User: What chemical problem does this site on the NUMOD4 domain-containing protein from Chryseobacterium pose?

Target: MYQPTIKDTLSTNIESFPGEIWSDIPGYKDRYMISNYSRVKSIIYERSGKVNIIKKSYSSGKYKVTLICKRGKRKNPLCGRLCATVFLRPPEENEVVRYLDGNCRFDVVSNLRWTSKKDSTKEAFANRRFPANHGTGDLNGMAKLSPSKVLEIRKSFGEGIKQKDLASQYGVAQVSIQKIVSGKTWKNIN

Starting binder: SRLEELIEEMKEEYKEDIEAFLKEGISPIIAYNQALLIFLIERGVSQKDRHEASDLIIKIVRRQQ

Co-folded model of the target and the binder:
């Protein structure tokens, strides 16, 4: 069995991946199909020999696709929401897609489930910085750092190690490294 | 139940694939759900039953953590 990757879900290669299954999109019969990889293909010009995978657009942290109905009206649905609708079930009122691994870029059906907006908000809030935990040095990225690690970061930066590499090495966002090396954060340590 | 029987049949049919996924470091929830949803779609299982089976396998996997 083949395990899909994010790279696969972004591919515009017309050939199907192993285990990729195509289905009609409700309201777009004879125009668009979607796969369990959340890939959308246009079949509008199939009689002319033209079938192509629509390139996803990245907006607000998630992938979207542009669909055009017969009368020319455009919609830009979330790829993951379309995929869950077709391959799992239609949403109930106020449901949104939860990405089981927390990565909204991985919109294969095996990573998707329906969740309520209230539960989605509770999970996001519980998994993010809390007001009580949003103090200096105890935030998600900053909580991974210590005075000694901050000093190591500053030394390594002075030796020519790139901010991108330091972010990866210490498991923090690159902007956190930028603030550390510029002195915007952790000002009172040597 | 019918869904539990399908899940056990899926686990036996895809046992080696799931074990390989786990050895590669793929999350157990993703590995089982990937195999389950392919198995059910190939057998023409309804959307309602696919969704219910996916919820069940997620609960089973989380309980074993």
């Amino acid at each position: 069995m083949y395990q899909p990757t994010i790279k696969d879900t972004l591919s515009t290669n017309i050939e199907s991946f192993p285990g990729e299954i195509w289905s009609d999109i409700p309201g777009y019969k004879d125009r668009y199909m979607i796969s369990n990889y959340s890939r959308v293909k246009s079949i509008i010009y199939e009689r002319s020999g033209k079938v192509n995978i629509i390139k996803k657009s990245y907006s607000s942290g998630k992938y979207k696709v542009t669909l055009i109905c017969k009368r020319g009206k455009r919609k830009n649905p979330l790829c993951g929401r379309l995929c869950a609708t077709v391959f799992l079930r239609p949403p109930e009122e106020n449901e949104v897609v939860r990405y089981l691994d927390g990565n909204c870029r991985f919109d294969v059906v095996s990573n998707l489930r329906w969740t309520s907006k209230k539960d989605s908000t509770k999970e996001a809030f519980a998994n993010r910085r809390f007001p009580a935990n949003h103090g200096t040095g105890d935030l998600n990225g900053m909580a991974k750092l210590s005075p000694s690690k901050v000093l190591e970061i500053r030394k390594s930066f002075g030796e020519g190690i790139k901010q991108k590499d330091l972010a990866s090495q210490y498991g923090v966002a690159q902007v956190s490294i930028q603030k550390i090396v510029s002195g915007k954060t952790w000002k009172n340590i040597n | 139940s019918r869904l539990e029987e399908l899940i056990e049949e899926m686990k036996e049919e895809y046992k080696e694939d799931i074990e390989a996924f786990l050895k590669e470091g793929i999350s157990p929830i993703i590995a089982y759900n990937q195999a389950l949803l392919i198995f059910l779609i190939e057998r023409g299982v309804s959307q309602k039953d696919r969704h219910e089976a996916s919820d069940l396998i997620i609960k089973i996997v989380r309980r074993q953590q």

Expert: It mixes greasy side chains with exposed backbone and positive charge. The helical binder must cover the target's Met1, Leu88 and Leu100 while accommodating polar groups around Ser110 and Arg113. Every structure here, and every gain, loss or tie, is computed rather than measured.

User: What does p.Gln34His do to the starting binder?

Expert: Predicted affinity increases, making this the running best. In binder helix 2, glutamine touches the target's Pro4 and hydrogen-bonds to Ser110. Histidine stays against both, but bonds to the Tyr2 backbone instead and reaches Met1 and Gln3. Its polar ring seems to suit the target's N-terminus.

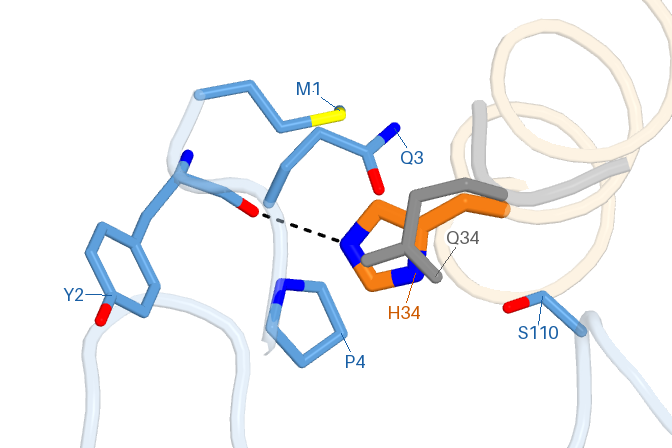
The p.Gln34His site with target Met1, Tyr2, Gln3, Pro4 and Ser110, showing the old side chain gray, the new one orange and the target blue. Only one of the repeated predictions is pictured each time, with dashes for its possible hydrogen bonds; the text counts only contacts that most of the models share.

User: And p.Asn33Ala next door?

Expert: The binder is far less likely to bind, by the model. Asparagine lies against target Ser110 and hydrogen-bonds to its backbone. Alanine gives no reliable placement, so lost bulk and lost bonding are both possible causes.

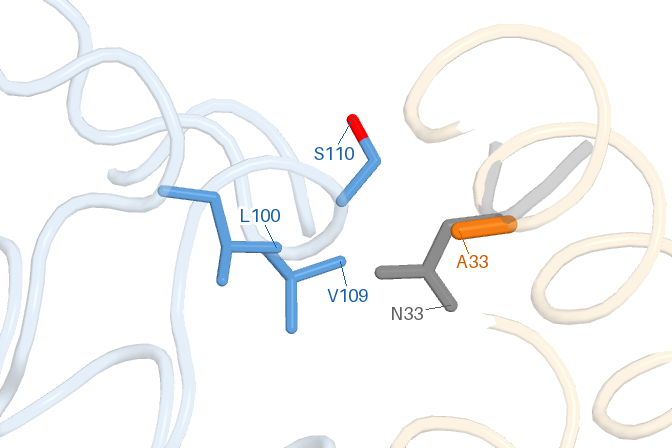
The p.Asn33Ala variant overlaid on the earlier pose, with target Leu100, Val109 and Ser110.

User: What about p.Ile58Asn in helix 3?

Expert: It is predicted to be strongly deleterious. Isoleucine rests on target Leu100, and with asparagine the complex becomes uncertain. An amide is probably a poor partner for that greasy surface.

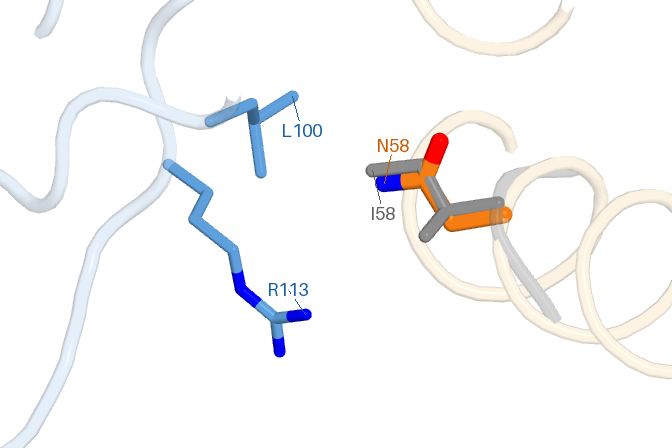
The p.Ile58Asn variant overlaid on the earlier pose, with target Leu100 and Arg113.

User: How does p.Ile29Met fare?

Expert: Predicted affinity decreases sharply, and no dependable arrangement emerges. This helix 2 isoleucine only grazes target Leu100, so its contacts do not explain so large a loss.

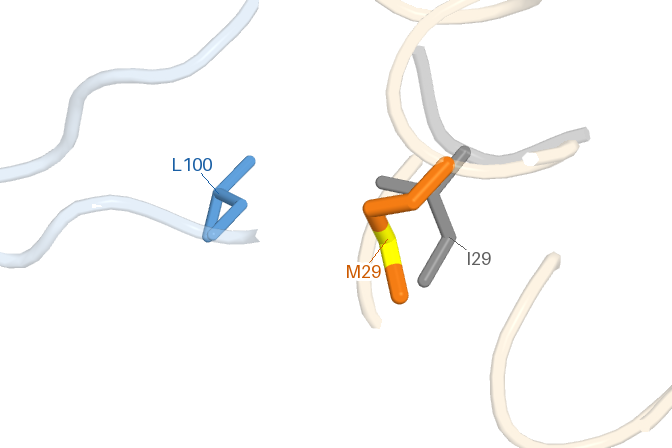
The p.Ile29Met site with target Leu100.

User: What comes of p.Ala31Ser/p.Arg50Val?

Expert: The pair is less likely to bind, by the model. In helix 3, arginine hydrogen-bonds to the backbone of target Phe87, whereas valine merely brushes Phe87 and Leu88. Serine loses alanine's faint contact with target Gln3, and binder Leu37 moves from Leu88 to Ser110. Either mutation could be responsible.

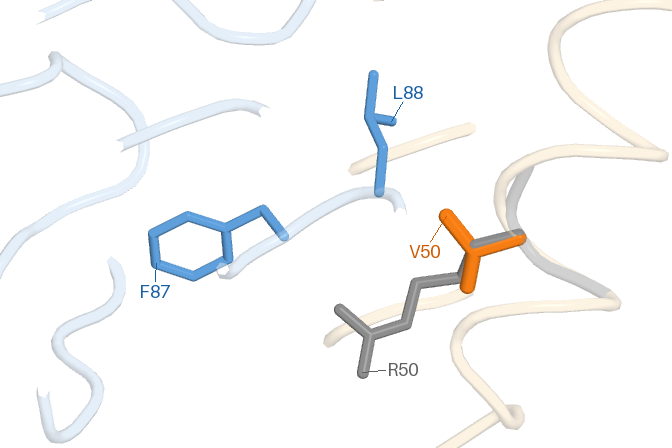
The p.Arg50Val site with target Phe87 and Leu88, the old binder overlaid on the new pose.

User: And p.Asp17Trp/p.His34Ile?

Expert: Predicted affinity decreases greatly. Asp17, in helix 1, hydrogen-bonds to the target's Met1 backbone, and His34 to that of Tyr2. The variant cannot be placed with confidence, perhaps because neither replacement preserves that polar hold on the N-terminus.

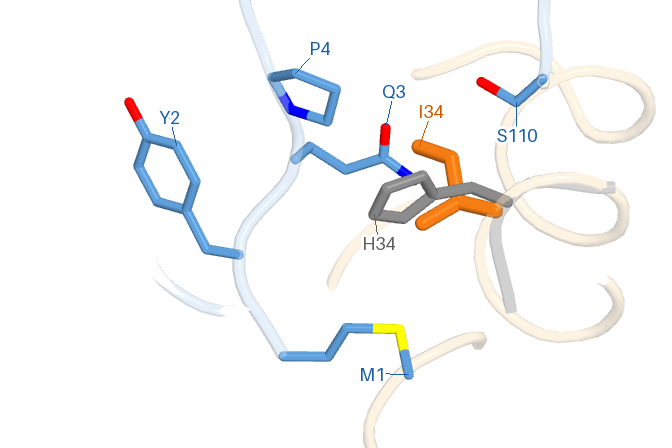
The p.His34Ile change overlaid on the earlier pose, with target Met1, Tyr2, Gln3, Pro4 and Ser110.

User: What does p.Arg50Tyr do?

Expert: This step is predicted to be highly deleterious. Tyrosine leans on target Leu88 but lacks the Phe87 bond. The binder moves: its Leu37 leaves Leu88 and Val109, and its His34 leaves Ser110, despite new contacts with target Asn36 and Asp101. Valine lacks that bond too, suggesting that arginine's reach and hydrogen-bond donors matter.

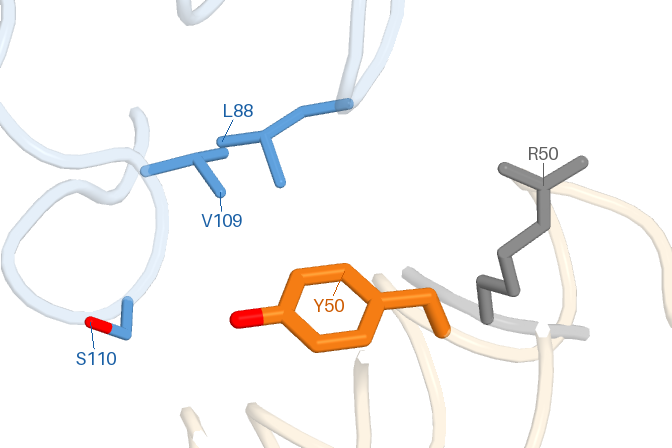
The p.Arg50Tyr site with target Leu88, Val109 and Ser110, the old binder overlaid on the new pose.

User: How about p.His34Phe/p.Ile41Tyr?

Expert: By the model, this variant is much less likely to bind. Phenylalanine meets target Pro4, Tyr37, Val108 and Ser110 but cannot bond to Tyr2. Tyr41, in helix 2, keeps target Ile21, adds Phe87 and hydrogen-bonds to Ser23. Meanwhile binder Gln47 and His51 lose Leu88, so the added bulk may disturb helix 3.

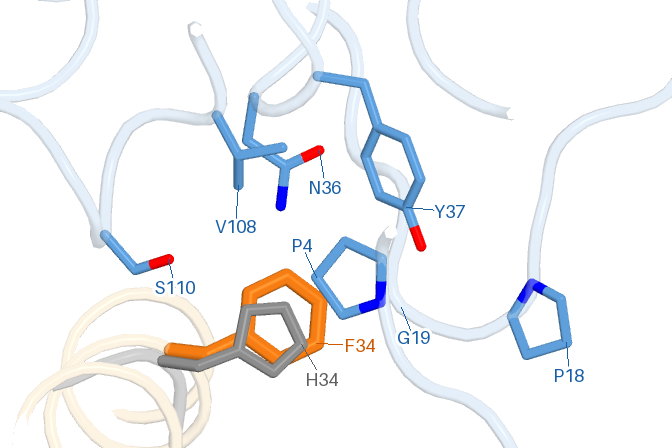
The p.His34Phe site with target residues including Pro4, Tyr37, Val108 and Ser110.

User: What happens with p.Asp55Asn/p.Ile58Val?

Expert: Predicted affinity decreases steeply. Aspartate's salt bridge to target Arg113 becomes a hydrogen bond from an uncharged amide, and the shorter valine only skims Leu100 and Arg113. Both helix 3 changes plausibly cost something, but their shares are unknown.

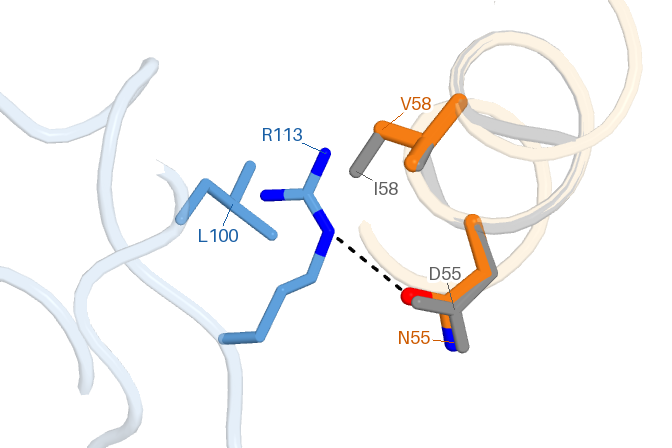
The p.Asp55Asn/p.Ile58Val sites with target Leu100 and Arg113, the old binder overlaid on the new pose.

User: And p.Leu37Ala/p.Arg62Lys?

Expert: Together they are predicted to be very deleterious, leaving no trustworthy complex. Leu37, in helix 2, covers target Leu88 and Val109, which alanine is probably too small to do. Arg62 sits near the like-charged target Arg113, and lysine retains that charge. Neither mutation is tested alone.

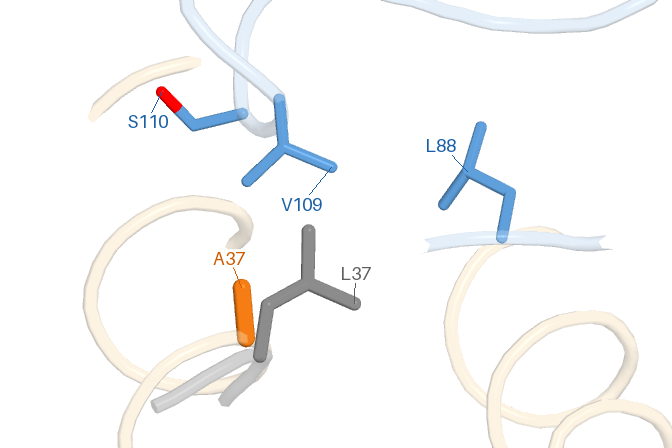
The p.Leu37Ala site with target Leu88, Val109 and Ser110.

User: What about p.Lys11Val/p.His51Tyr?

Expert: This variant is more likely to bind, by the model, and becomes the running best. In helix 3, tyrosine keeps histidine's contacts with target Leu88 and Arg89, and extends to hydrogen-bond with Arg113 and the Trp114 backbone. The binder resettles, bringing its Ser54 and Ile58 to Arg113, while His34 leaves Gln3 and Gln47 leaves Arg89. Position 11 has no lasting target contact either way, so tyrosine is the likelier cause, though unproven.

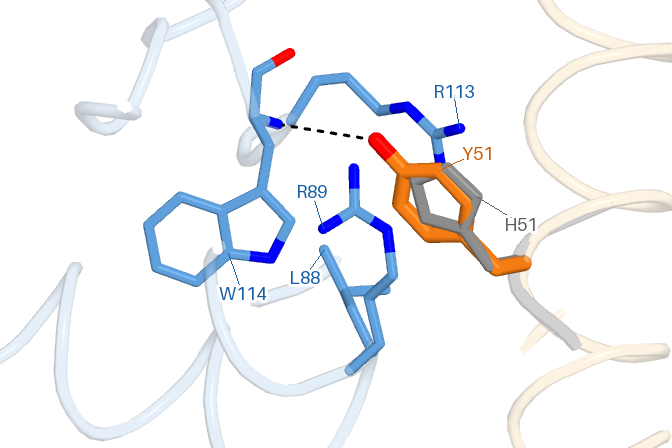
The p.His51Tyr site with target Leu88, Arg89, Arg113 and Trp114, the old binder overlaid on the new pose.

User: What does p.Lys15Arg/p.Phe21Ala do in helix 1?

Expert: Predicted affinity increases, and both mutations join the running best. Phenylalanine covers target Met1, Tyr2 and Gln3, while alanine meets only Gln3, and the binder repositions. Neither residue at 15 engages the target steadily. The contacts do not explain the gain, though less bulk might ease the fit.

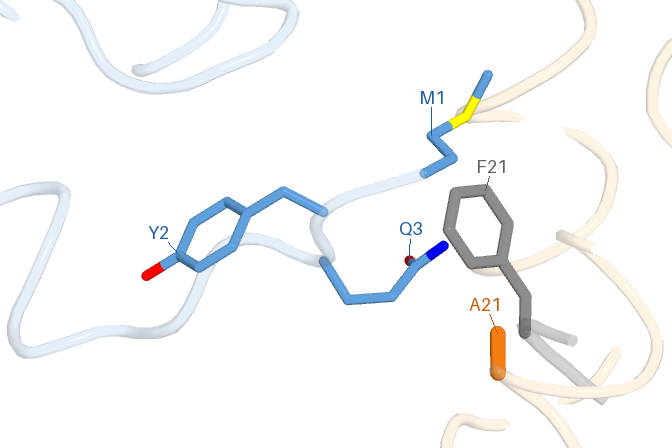
The p.Phe21Ala site with target Met1, Tyr2 and Gln3.

User: And p.Asn33Leu/p.Gln64Arg?

Expert: The pair is predicted to be neutral, so the running best stands. The binder adjusts, with leucine still against target Ser110 but without the hydrogen bond. Position 64, late in helix 3, loses its backbone bond to target Lys179. Given the earlier alanine result, filling the space at 33 may matter more than bonding.

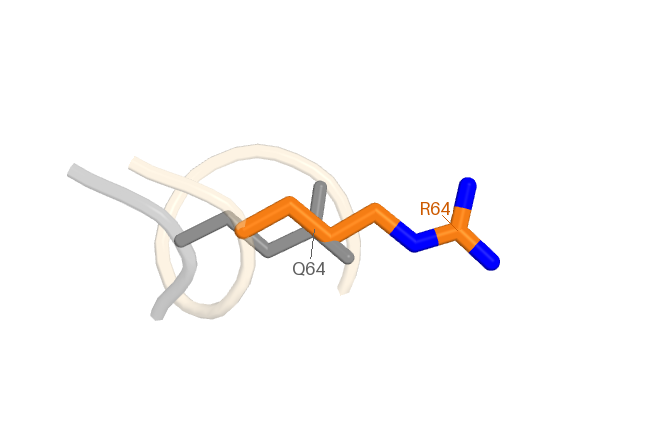
The p.Gln64Arg site, the old binder overlaid on the new pose, with no target residue near enough to draw.

User: How does p.Glu19Tyr/p.Glu42Ser fare?

Expert: Predicted affinity is essentially unchanged, and neither mutation is kept. Unlike glutamate, Tyr19 in helix 1 hydrogen-bonds to the backbone of target Leu145, and binder Tyr32 gains a backbone bond to target Met142. Position 42 grazes target Ile21 either way. These peripheral additions apparently bring no net benefit.

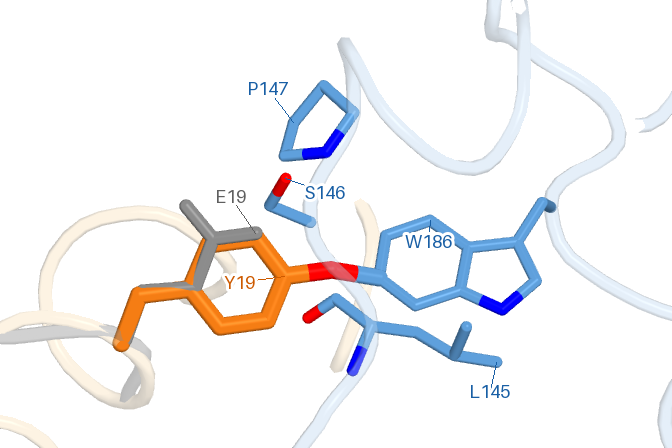
The p.Glu19Tyr site with target Leu145, Ser146, Pro147 and Trp186, the old binder overlaid on the new pose.

User: What about p.Tyr32Met/p.Asp55Ser?

Expert: The model makes this variant far less likely to bind. Methionine, in helix 2, loses tyrosine's contact with target Leu139, and serine offers Arg113 a hydrogen bond instead of a salt bridge. The binder shifts, bringing its Ile30 to target Asp101. Both variants that remove the charge at 55 fare badly, though each carries another mutation.

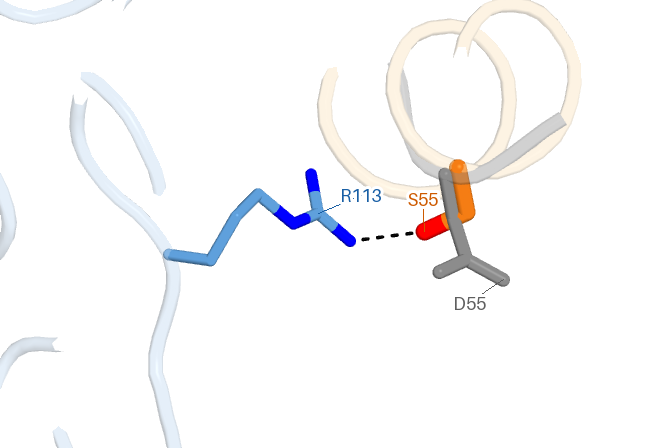
The p.Asp55Ser site with target Arg113.

User: Which design is best overall?

Expert: The one carrying p.Lys11Val/p.Lys15Arg/p.Phe21Ala/p.Gln34His/p.His51Tyr. It has a confidently modelled interface and far higher predicted affinity than the start.

Final binder: SRLEELIEEMVEEYREDIEAALKEGISPIIAYNHALLIFLIERGVSQKDRYEASDLIIKIVRRQQ

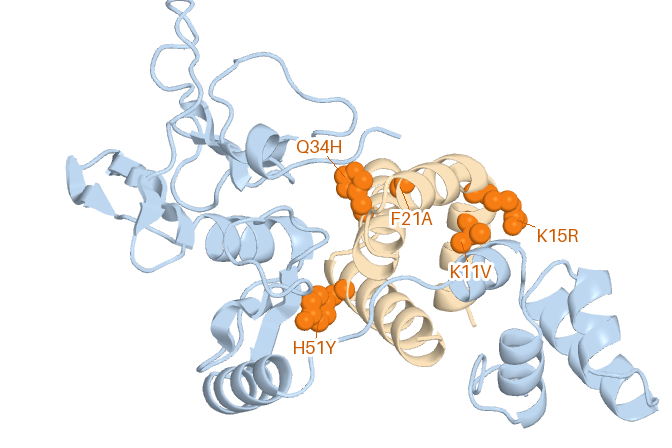
The final complex, with the target pale blue, the binder pale orange and the changed side chains as orange spheres.

User: So what does this target want from a binder?

Expert: The predictions favor hydrogen bonds to its exposed backbone, from binder His34 to Tyr2, Arg50 to Phe87 and probably Asp17 to Met1. They favor branched hydrophobic side chains, with Ile29 and Ile58 near target Leu100 and Leu37 over Leu88 and Val109. Against target Ser110, position 33 seems to need something the size of asparagine or leucine.

Paired mutations suggest surrounding target Arg113 with a tyrosine at 51 and a negative charge at 55, keeping Tyr32 against Leu139, and allowing a small residue at 21.

The predictions argue against alanine at 33, methionine at 29, asparagine at 58 and tyrosine at 50. Less certainly, avoid purely hydrophobic residues at 34, shrinking 37 or neutralizing 55.